The binder, an antibody Fv, covers a surface of the Micrococcales EthD protein made up of a helix, a long, mostly looped stretch rich in proline and alanine, and a strand.

Target sequence: MDHASTGLLIVTTTPAPGVSEPDFHRWYDEVHVPELRQRVPGIESVERYRGSDAEHPTRFVAVYRISRPANDVLADMRTPGVPGAAAFVDVAAHPPVIAGFDAIG

Starting design: VH: QVQLKQSGAELMKPGASVKISCKATGYTINLHPMEWVKQRPGHGLEWIGEIILMMNEINYNEKFKGKATLTADTSSNTAYMQLSSLTSEDSAVYYCARAKTDDDNFLVPLGMDFWGQGTSVTVSS VL: DIQLTQSPASLSASVGETVTITCRASGNANKWLAWYQQKQGKSPQLLVYNADSLLDGVPSRFSGSGSGTQYSLKINSLQPEDFGNYYCQHLSNRTYTFGGGTKLELK

Backbone model:
């Protein structure tokens, strides 16, 4: 139901050293996204993509469709008690990149 | 070893602008929010704002919107704060400080674990 | 925004005494609260985060506690180096607020 979406969050991640790709995807889809949606209002759906560069096969993107201003959703992701990703995501060599976008129309 | 080194003291005239630098060593400024704090005698500590390079986001205390402008140069690992339209109310010590983030959720700020040495700005009357 | 009221504003104590500084929030701070020490002429130093977590390297005679609207910093068996100013800080998802400070002086 796309009429609820007013923007996007685009999150690029790389699995942490030693985390297998199947374990990363299982955690992301079955744990991380559900916990975020429970704690951060306005996340309507999440679609996941693999980077197309064969030389960087472990770069992944999550596209969050959101129903609130992007800056408000981003602020809520920074709230203490919102579950994080540090055990599964590289935060050093290839740290996450997080960007919010509001619908133009 | 994490260190924040700020630019030196500034003596300024009313109406001028000043730009304070904060060079980080021991970590890359992309990995932690950089905070800015004002301290005047008798007024304690006031949060000015933060720049969060991982999220491409800058947040200001409403009181300092239009007064302070936060920027960063990742190639030199340096954050900056510019203060515009200076008045005597802007005479203070200004700090940059690194946000400590939660070990599990690296977006969540917990406090300011490393501070610069402070930059004294004096605006003549 | 949550406002913070520290008490007392100043406190005189002797080496070896135990002191408690309080920080009252105008609304539920959810333990998102830090404590800082600032000695004269120096930058603030983080002591406690999340209301009760001691930063590595801070002496164990410091402890934080509290929840909801009431928070405390306790210093057991004061040492000469503990005198100075203390600030609490609330960290929300967008804004940060400092308390007015407490000056701890040698009696």
């Amino acid at each position: 139901m796309d009429h609820a979406s007013t923007g996007l969050l685009i999150v690029t991640t790389t699995p942490a050293p030693g985390v297998s790709e199947p374990d990363f995807h299982r955690w992301y889809d079955e744990v991380h996204v559900p916990e975020l949606r429970q704690r951060v209002p306005g996340i309507e759906s999440v679609e996941r993509y693999r980077g197309s560069d064969a030389e960087h096969p472990t770069r992944f993107v999550a596209v969050y469709r959101i129903s609130r201003p992007a800056n408000d959703v981003l602020a809520d992701m920074r709230t203490p008690g919102v579950p994080g990703a540090a055990a599964f995501v590289d935060v050093a060599a290839h740290p996450p990149v997080i960007a919010g976008f509001d619908a133009i129309g | 070893q994490v260190q924040l080194k700020q630019s030196g003291a500034e003596l300024m005239k009313p109406g001028a602008s000043v730009k304070i630098s904060c060079k980080a060593t021991g970590y890359t400024i992309n990995l932690h929010p950089m905070e800015w704090v004002k301290q005047r005698p008798g007024h304690g500590l006031e949060w000015i704002g933060e720049i969060i390079l991982m999220m491409n986001e800058i947040n200001y205390n409403e009181k300092f919107k239009g007064k302070a402008t936060l920027t960063a140069d990742t190639s030199s690992n340096t954050a900056y704060m510019q203060l515009s339209s200076l008045t005597s109310e802007d005479s203070a010590v200004y700090y940059c400080a690194r946000a400590k983030t939660d070990d599990d959720n690296f977006l969540v700020p917990l406090g300011m674990d490393f501070w610069g040495q402070g930059t004294s700005v004096t605006v003549s009357s | 925004d949550i406002q913070l009221t520290q008490s007392p504003a100043s406190l005189s104590a002797s080496v070896g005494e135990t002191v408690t500084i309080t920080c009252r929030a105008s609304g539920n701070a959810n333990k998102w609260l830090a404590w800082y020490q600032q000695k004269q002429g120096k930058s603030p130093q983080l002591l406690v985060y999340n209301a009760d977590s001691l930063l590595d390297g801070v002496p164990s005679r410091f402890s934080g506690s509290g929840s909801g609207t009431q928070y405390s910093l306790k210093i057991n068996s004061l040492q000469p180096e503990d005198f100075g100013n203390y600030y609490c800080q609330h960290l929300s998802n967008r804004t940060y607020t400092f308390g007015g400070g407490t000056k701890l002086e040698l009696k």

All structures and outcomes here come from computed models of the interface, not from measurements. Numbering is sequential along each chain. Binder residues carry VH or VL, and unprefixed residues belong to the target.

In the starting design, the first lead, VH E50 forms a salt bridge with target R78, and VH I52, VH M55 and part of CDR-H3 pack around that arginine. CDR-H2 also meets the strand, while CDR-L3 lies against the helix.

## Mutant 1

What happens to binding in the VH L107K mutant?

Prediction: It likely goes down sharply. VH L107 packs against M77, R78 and I98, and with lysine the complex cannot be modelled reliably. Placing a charge in this largely hydrophobic patch, beside an arginine, is probably costly.

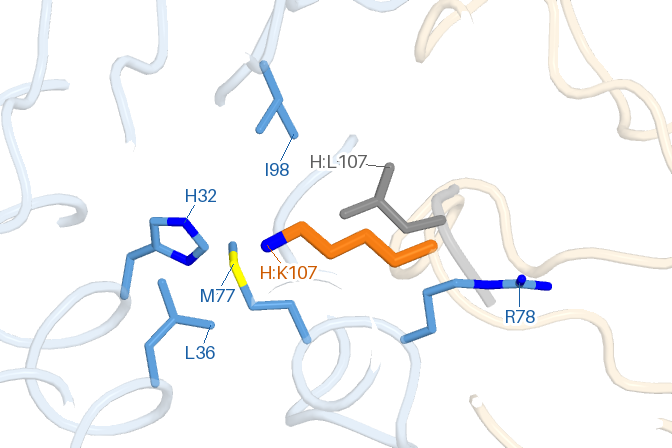
VH L107K is shown with the old side chain in gray, the new one in orange, and target residues including M77, R78 and I98 in blue. The close-ups each come from a single predicted structure, whose polar contacts are dashed; some don't hold up in repeat predictions, and the text doesn't count them.

## Mutant 2

Would VH I52P + VL W32E outcompete the current lead for the target?

Prediction: Yes, plausibly it would, and it becomes the lead. Proline keeps the contact with R78, while glutamate gives up the tryptophan's packing against T79 and P80. VH N56 now engages the target from I98 to G100, though two hydrogen bonds elsewhere are lost. The closer fit to the strand may explain the gain, but neither swap can be credited alone.

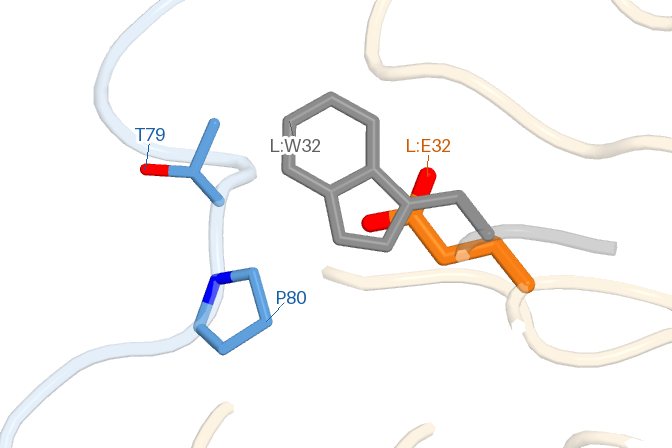
VL W32E is shown with target T79 and P80.

## Mutant 3

Is the interaction with the target likely to be reinforced by VH E57L?

Prediction: Yes, likely reinforced, and the swap is kept. Glutamate rests against N71 alone, whereas leucine also reaches L74. A nonpolar side chain seems a better partner for this leucine on the helix.

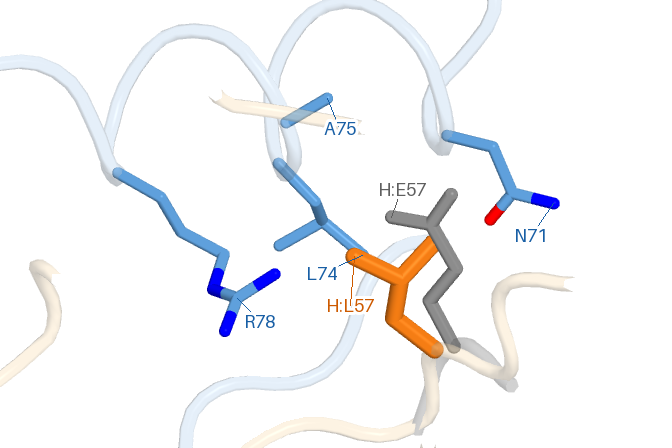
VH E57L is shown with target N71, L74, A75 and R78.

## Mutant 4

How is binding affected by VH N56F?

Prediction: Very negatively. Asparagine hydrogen-bonds with the backbone of I98 and G100. Phenylalanine packs against target V97 and A99 but makes neither bond, suggesting that its bulk disturbs the pairing with the strand.

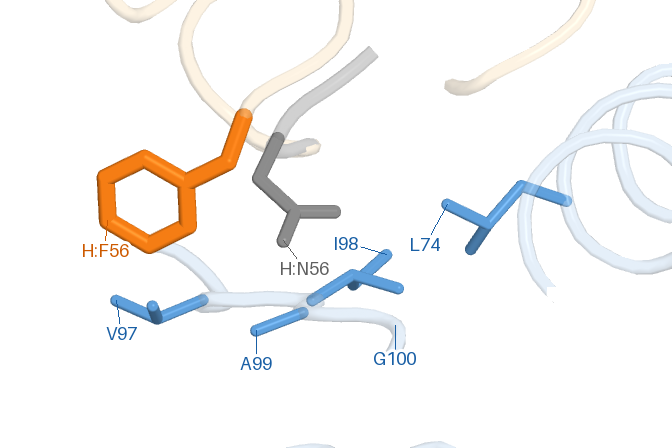
VH N56F is shown with target V97, I98, A99 and G100.

## Mutant 5

Will VH L31F let the binder engage the target more strongly?

Prediction: No, less strongly. Both side chains contact A92 and P95, so the ring finds no new partner, and VH M55 loses its contact with M77. The site may be a poor fit for an aromatic group.

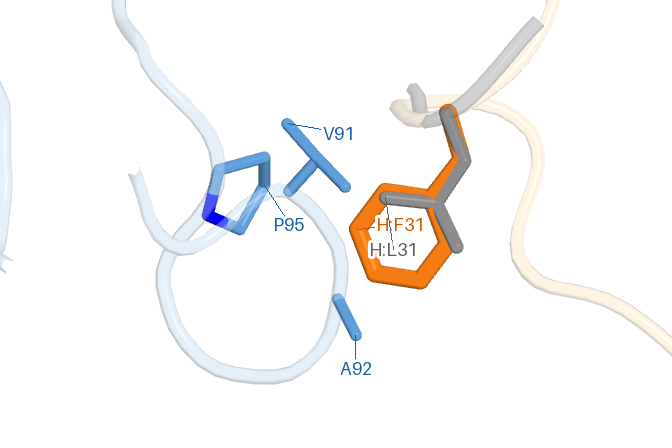
VH L31F is shown with target V91, A92 and P95.

## Mutant 6

Is VH P33Y + VL N93F predicted to bind the target more strongly?

Prediction: No, it appears to bind far more weakly. VH P33 only grazes R78, but VL N93 nestles against the helix and hydrogen-bonds to D76 and the A75 backbone. The mutant has no dependable modelled pose. Lost hydrogen bonds or crowding near R78 by either ring could be responsible.

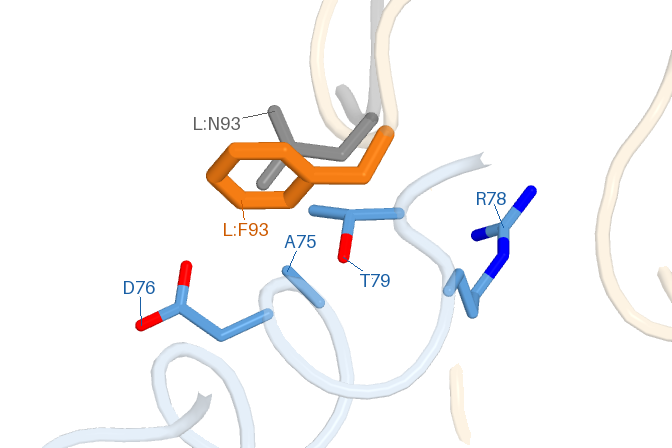
VL N93F is shown with target A75, D76, R78 and T79.

## Mutant 7

What happens to binding in the VL L55A mutant?

Prediction: It likely stays put, and the lead is unchanged. Neither leucine nor alanine makes lasting contact with the target from this CDR-L2 position.

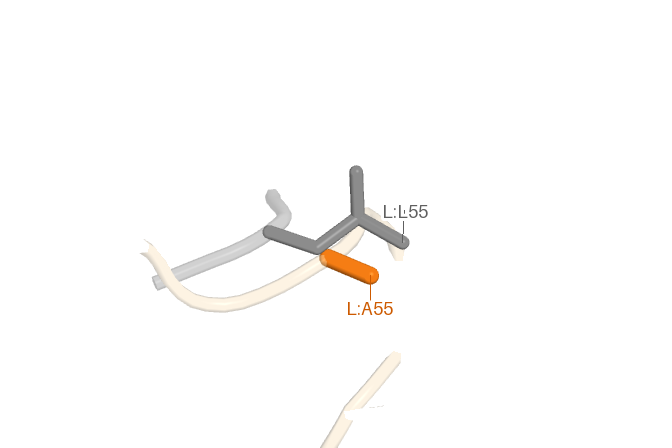
VL L55A is shown with no target residue near enough to draw.

## Mutant 8

Would VH A99G outcompete the current lead?

Prediction: Yes, plausibly it would, so glycine is carried forward. Neither residue holds a contact with the target, and VH V108 loses its packing against R78, so the contacts do not explain the gain. Glycine may give the base of CDR-H3 useful freedom.

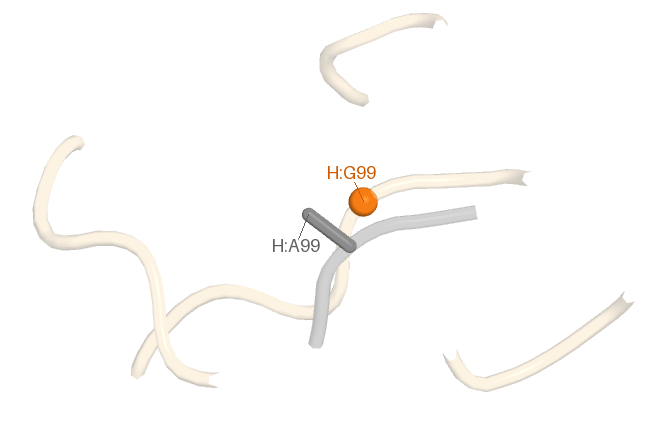
VH A99G is shown with no target residue in drawing range.

## Mutant 9

Is the interaction likely to be reinforced by VH L107R?

Prediction: No, likely badly undermined. Arginine retains leucine's contacts with M77, R78 and I98, but VH N56 loses its hold on target A99 and G100. As with lysine, the likely problem is a positive charge among hydrophobic side chains and next to R78. Touching the same residues does not guarantee suitable chemistry.

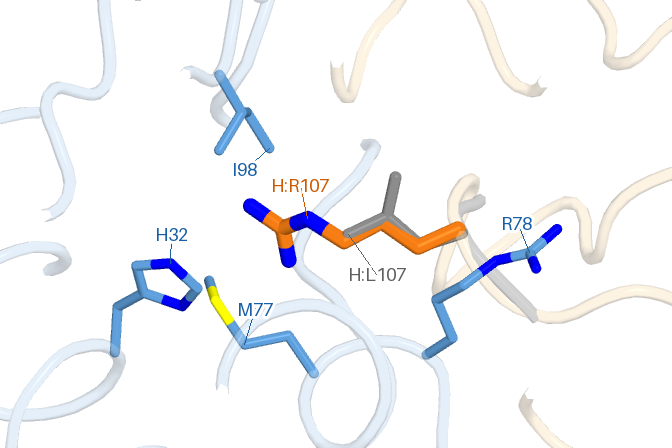
VH L107R is shown with target H32, M77, R78 and I98.

## Mutant 10

How is binding affected by VH P52I?

Prediction: Positively, and this return to the starting residue joins the lead. Both side chains lie against R78, though isoleucine may cover its aliphatic stem better. VH N56 trades a hydrogen bond to G100 for one to I98. The result hints that proline was not what helped mutant 2, although the background has since changed.

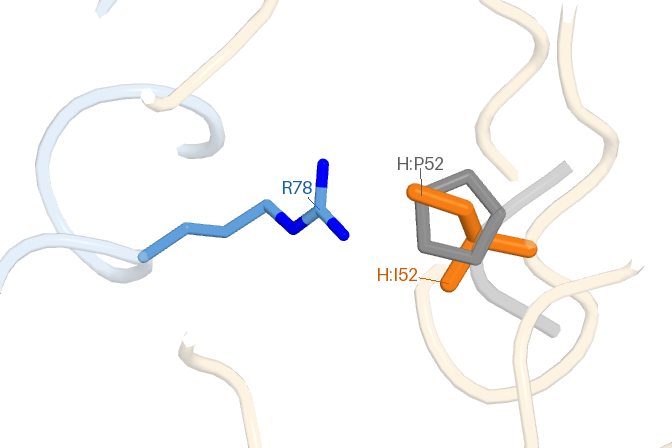
VH P52I is shown with target R78.

## Mutant 11

Will VH N30F let the binder engage the target more strongly?

Prediction: No, about as strongly, and the swap is not kept. Asparagine just brushes P95 and phenylalanine packs against it, but the added contact seems to bring little.

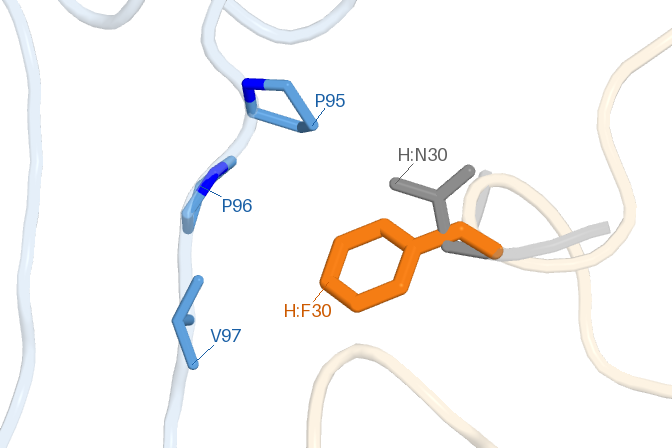
VH N30F is shown with target P95, P96 and V97.

## Mutant 12

Is VH N30I + VH D103M predicted to bind more strongly?

Prediction: No, it appears to bind more weakly. Before and after, these positions only skim P95 and A86, respectively. However, VH D104 loses its backbone hydrogen bond with A86. A shift in CDR-H3 could explain the decline, though the two swaps are not tested separately.

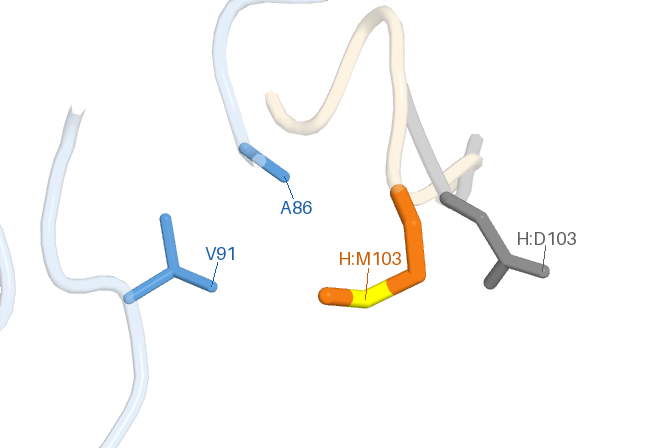
VH D103M is shown with target A86 and V91.

## Mutant 13

What happens to binding with VH L31Y + VH N59K?

Prediction: It likely goes down steeply. Tyrosine keeps the P95 contact and adds packing and a hydrogen bond at A92. Lysine puts a positive charge near R78, which the asparagine hardly reaches, and VL N93 loses its contacts with that arginine. Repulsion is a plausible cause, but tyrosine may contribute, since phenylalanine at the same position also fares worse.

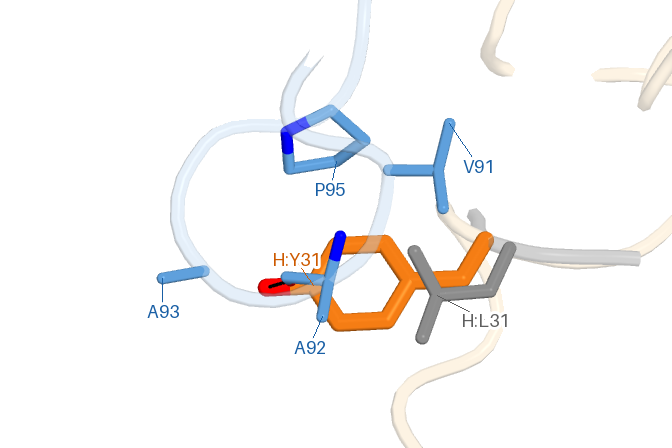
VH L31Y is shown with target V91, A92, A93 and P95.

## Mutant 14

Would VH I52T + VH D104N outcompete the current lead?

Prediction: No, plausibly it would lose. The smaller threonine scarcely reaches R78, where isoleucine packs. VH D104 contacts P83 and hydrogen-bonds to the backbone of G84 and A86, while asparagine merely grazes A85 and A86. Either loss could account for the result.

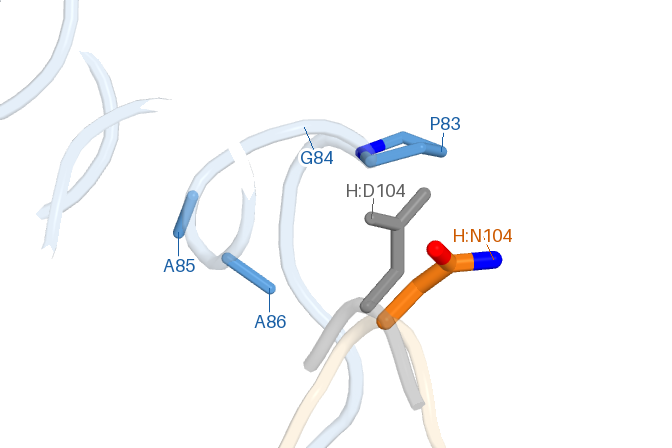
VH D104N is shown with target P83, G84, A85 and A86.

## Mutant 15

Is the interaction likely to be reinforced by VH L31I?

Prediction: No, likely left as is, so leucine stays. Both isomers rest on P95, which appears to accept either medium-sized aliphatic side chain.

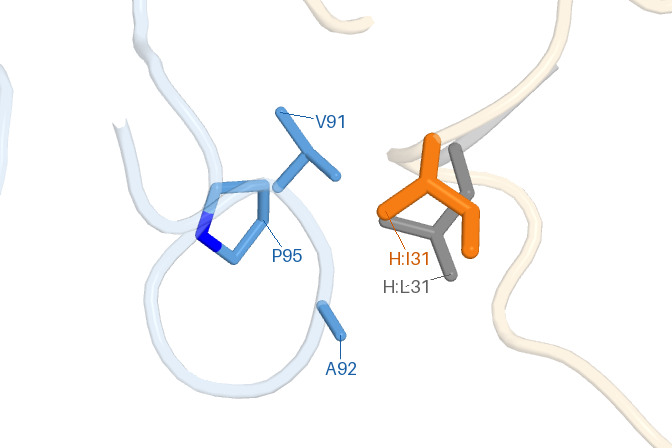
VH L31I is shown with target V91, A92 and P95.

## Mutant 16

How is binding affected by VH L31I + VH N105V?

Prediction: Negatively. Isoleucine again keeps the P95 contact and is neutral alone, which points to valine. VH N105 hydrogen-bonds to the G81 backbone, whereas valine's side chain cannot and sits against A85 and A86 instead. CDR-H3 appears to rearrange, gaining some packing while VH D104 loses its contacts with P83 and A86.

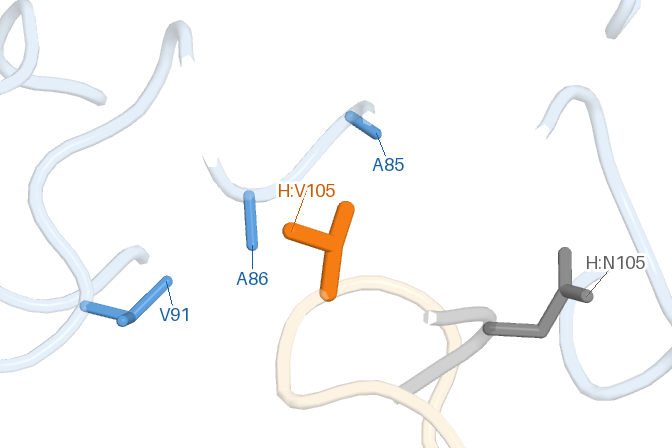
VH N105V is shown with target A85, A86 and V91, with the old binder laid onto the new pose.

## The overall best design

Mutant 10 is the best design, carrying VH E57L + VH A99G + VL W32E. It is predicted to bind far better than the starting design, and its interface is modelled with confidence.

Final sequence: VH: QVQLKQSGAELMKPGASVKISCKATGYTINLHPMEWVKQRPGHGLEWIGEIILMMNLINYNEKFKGKATLTADTSSNTAYMQLSSLTSEDSAVYYCARGKTDDDNFLVPLGMDFWGQGTSVTVSS VL: DIQLTQSPASLSASVGETVTITCRASGNANKELAWYQQKQGKSPQLLVYNADSLLDGVPSRFSGSGSGTQYSLKINSLQPEDFGNYYCQHLSNRTYTFGGGTKLELK

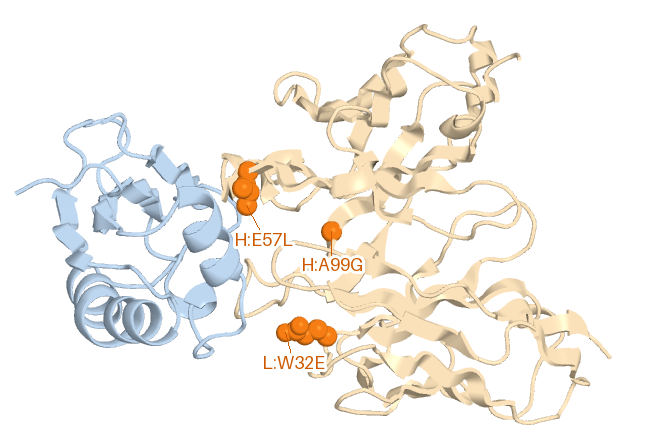
The final complex is shown with the target in pale blue, the binder in pale orange and the side chains that differ from the start as orange spheres.

## What this target wants

The predictions favor a binder that encloses target R78, with an acid at VH 50, aliphatic side chains at VH 52, VH 55 and VH 107, and hydrogen-bonding residues at VL 93 and VL 96. Leucine at VH 57 extends the nonpolar contact to L74, and leucine or isoleucine at VH 31 suits P95. Glycine at VH 99 is favored without a direct contact.

Where the target offers its backbone, the models prefer small polar residues: VH N56 along the strand, and VH D104 and VH N105 from G81 to A86.

The clearest things to avoid are a positive charge at VH 107 and phenylalanine at VH 56 or VH 31. The paired swaps also caution against valine at VH 105 and, less certainly, against lysine at VH 59 or new aromatic rings around R78.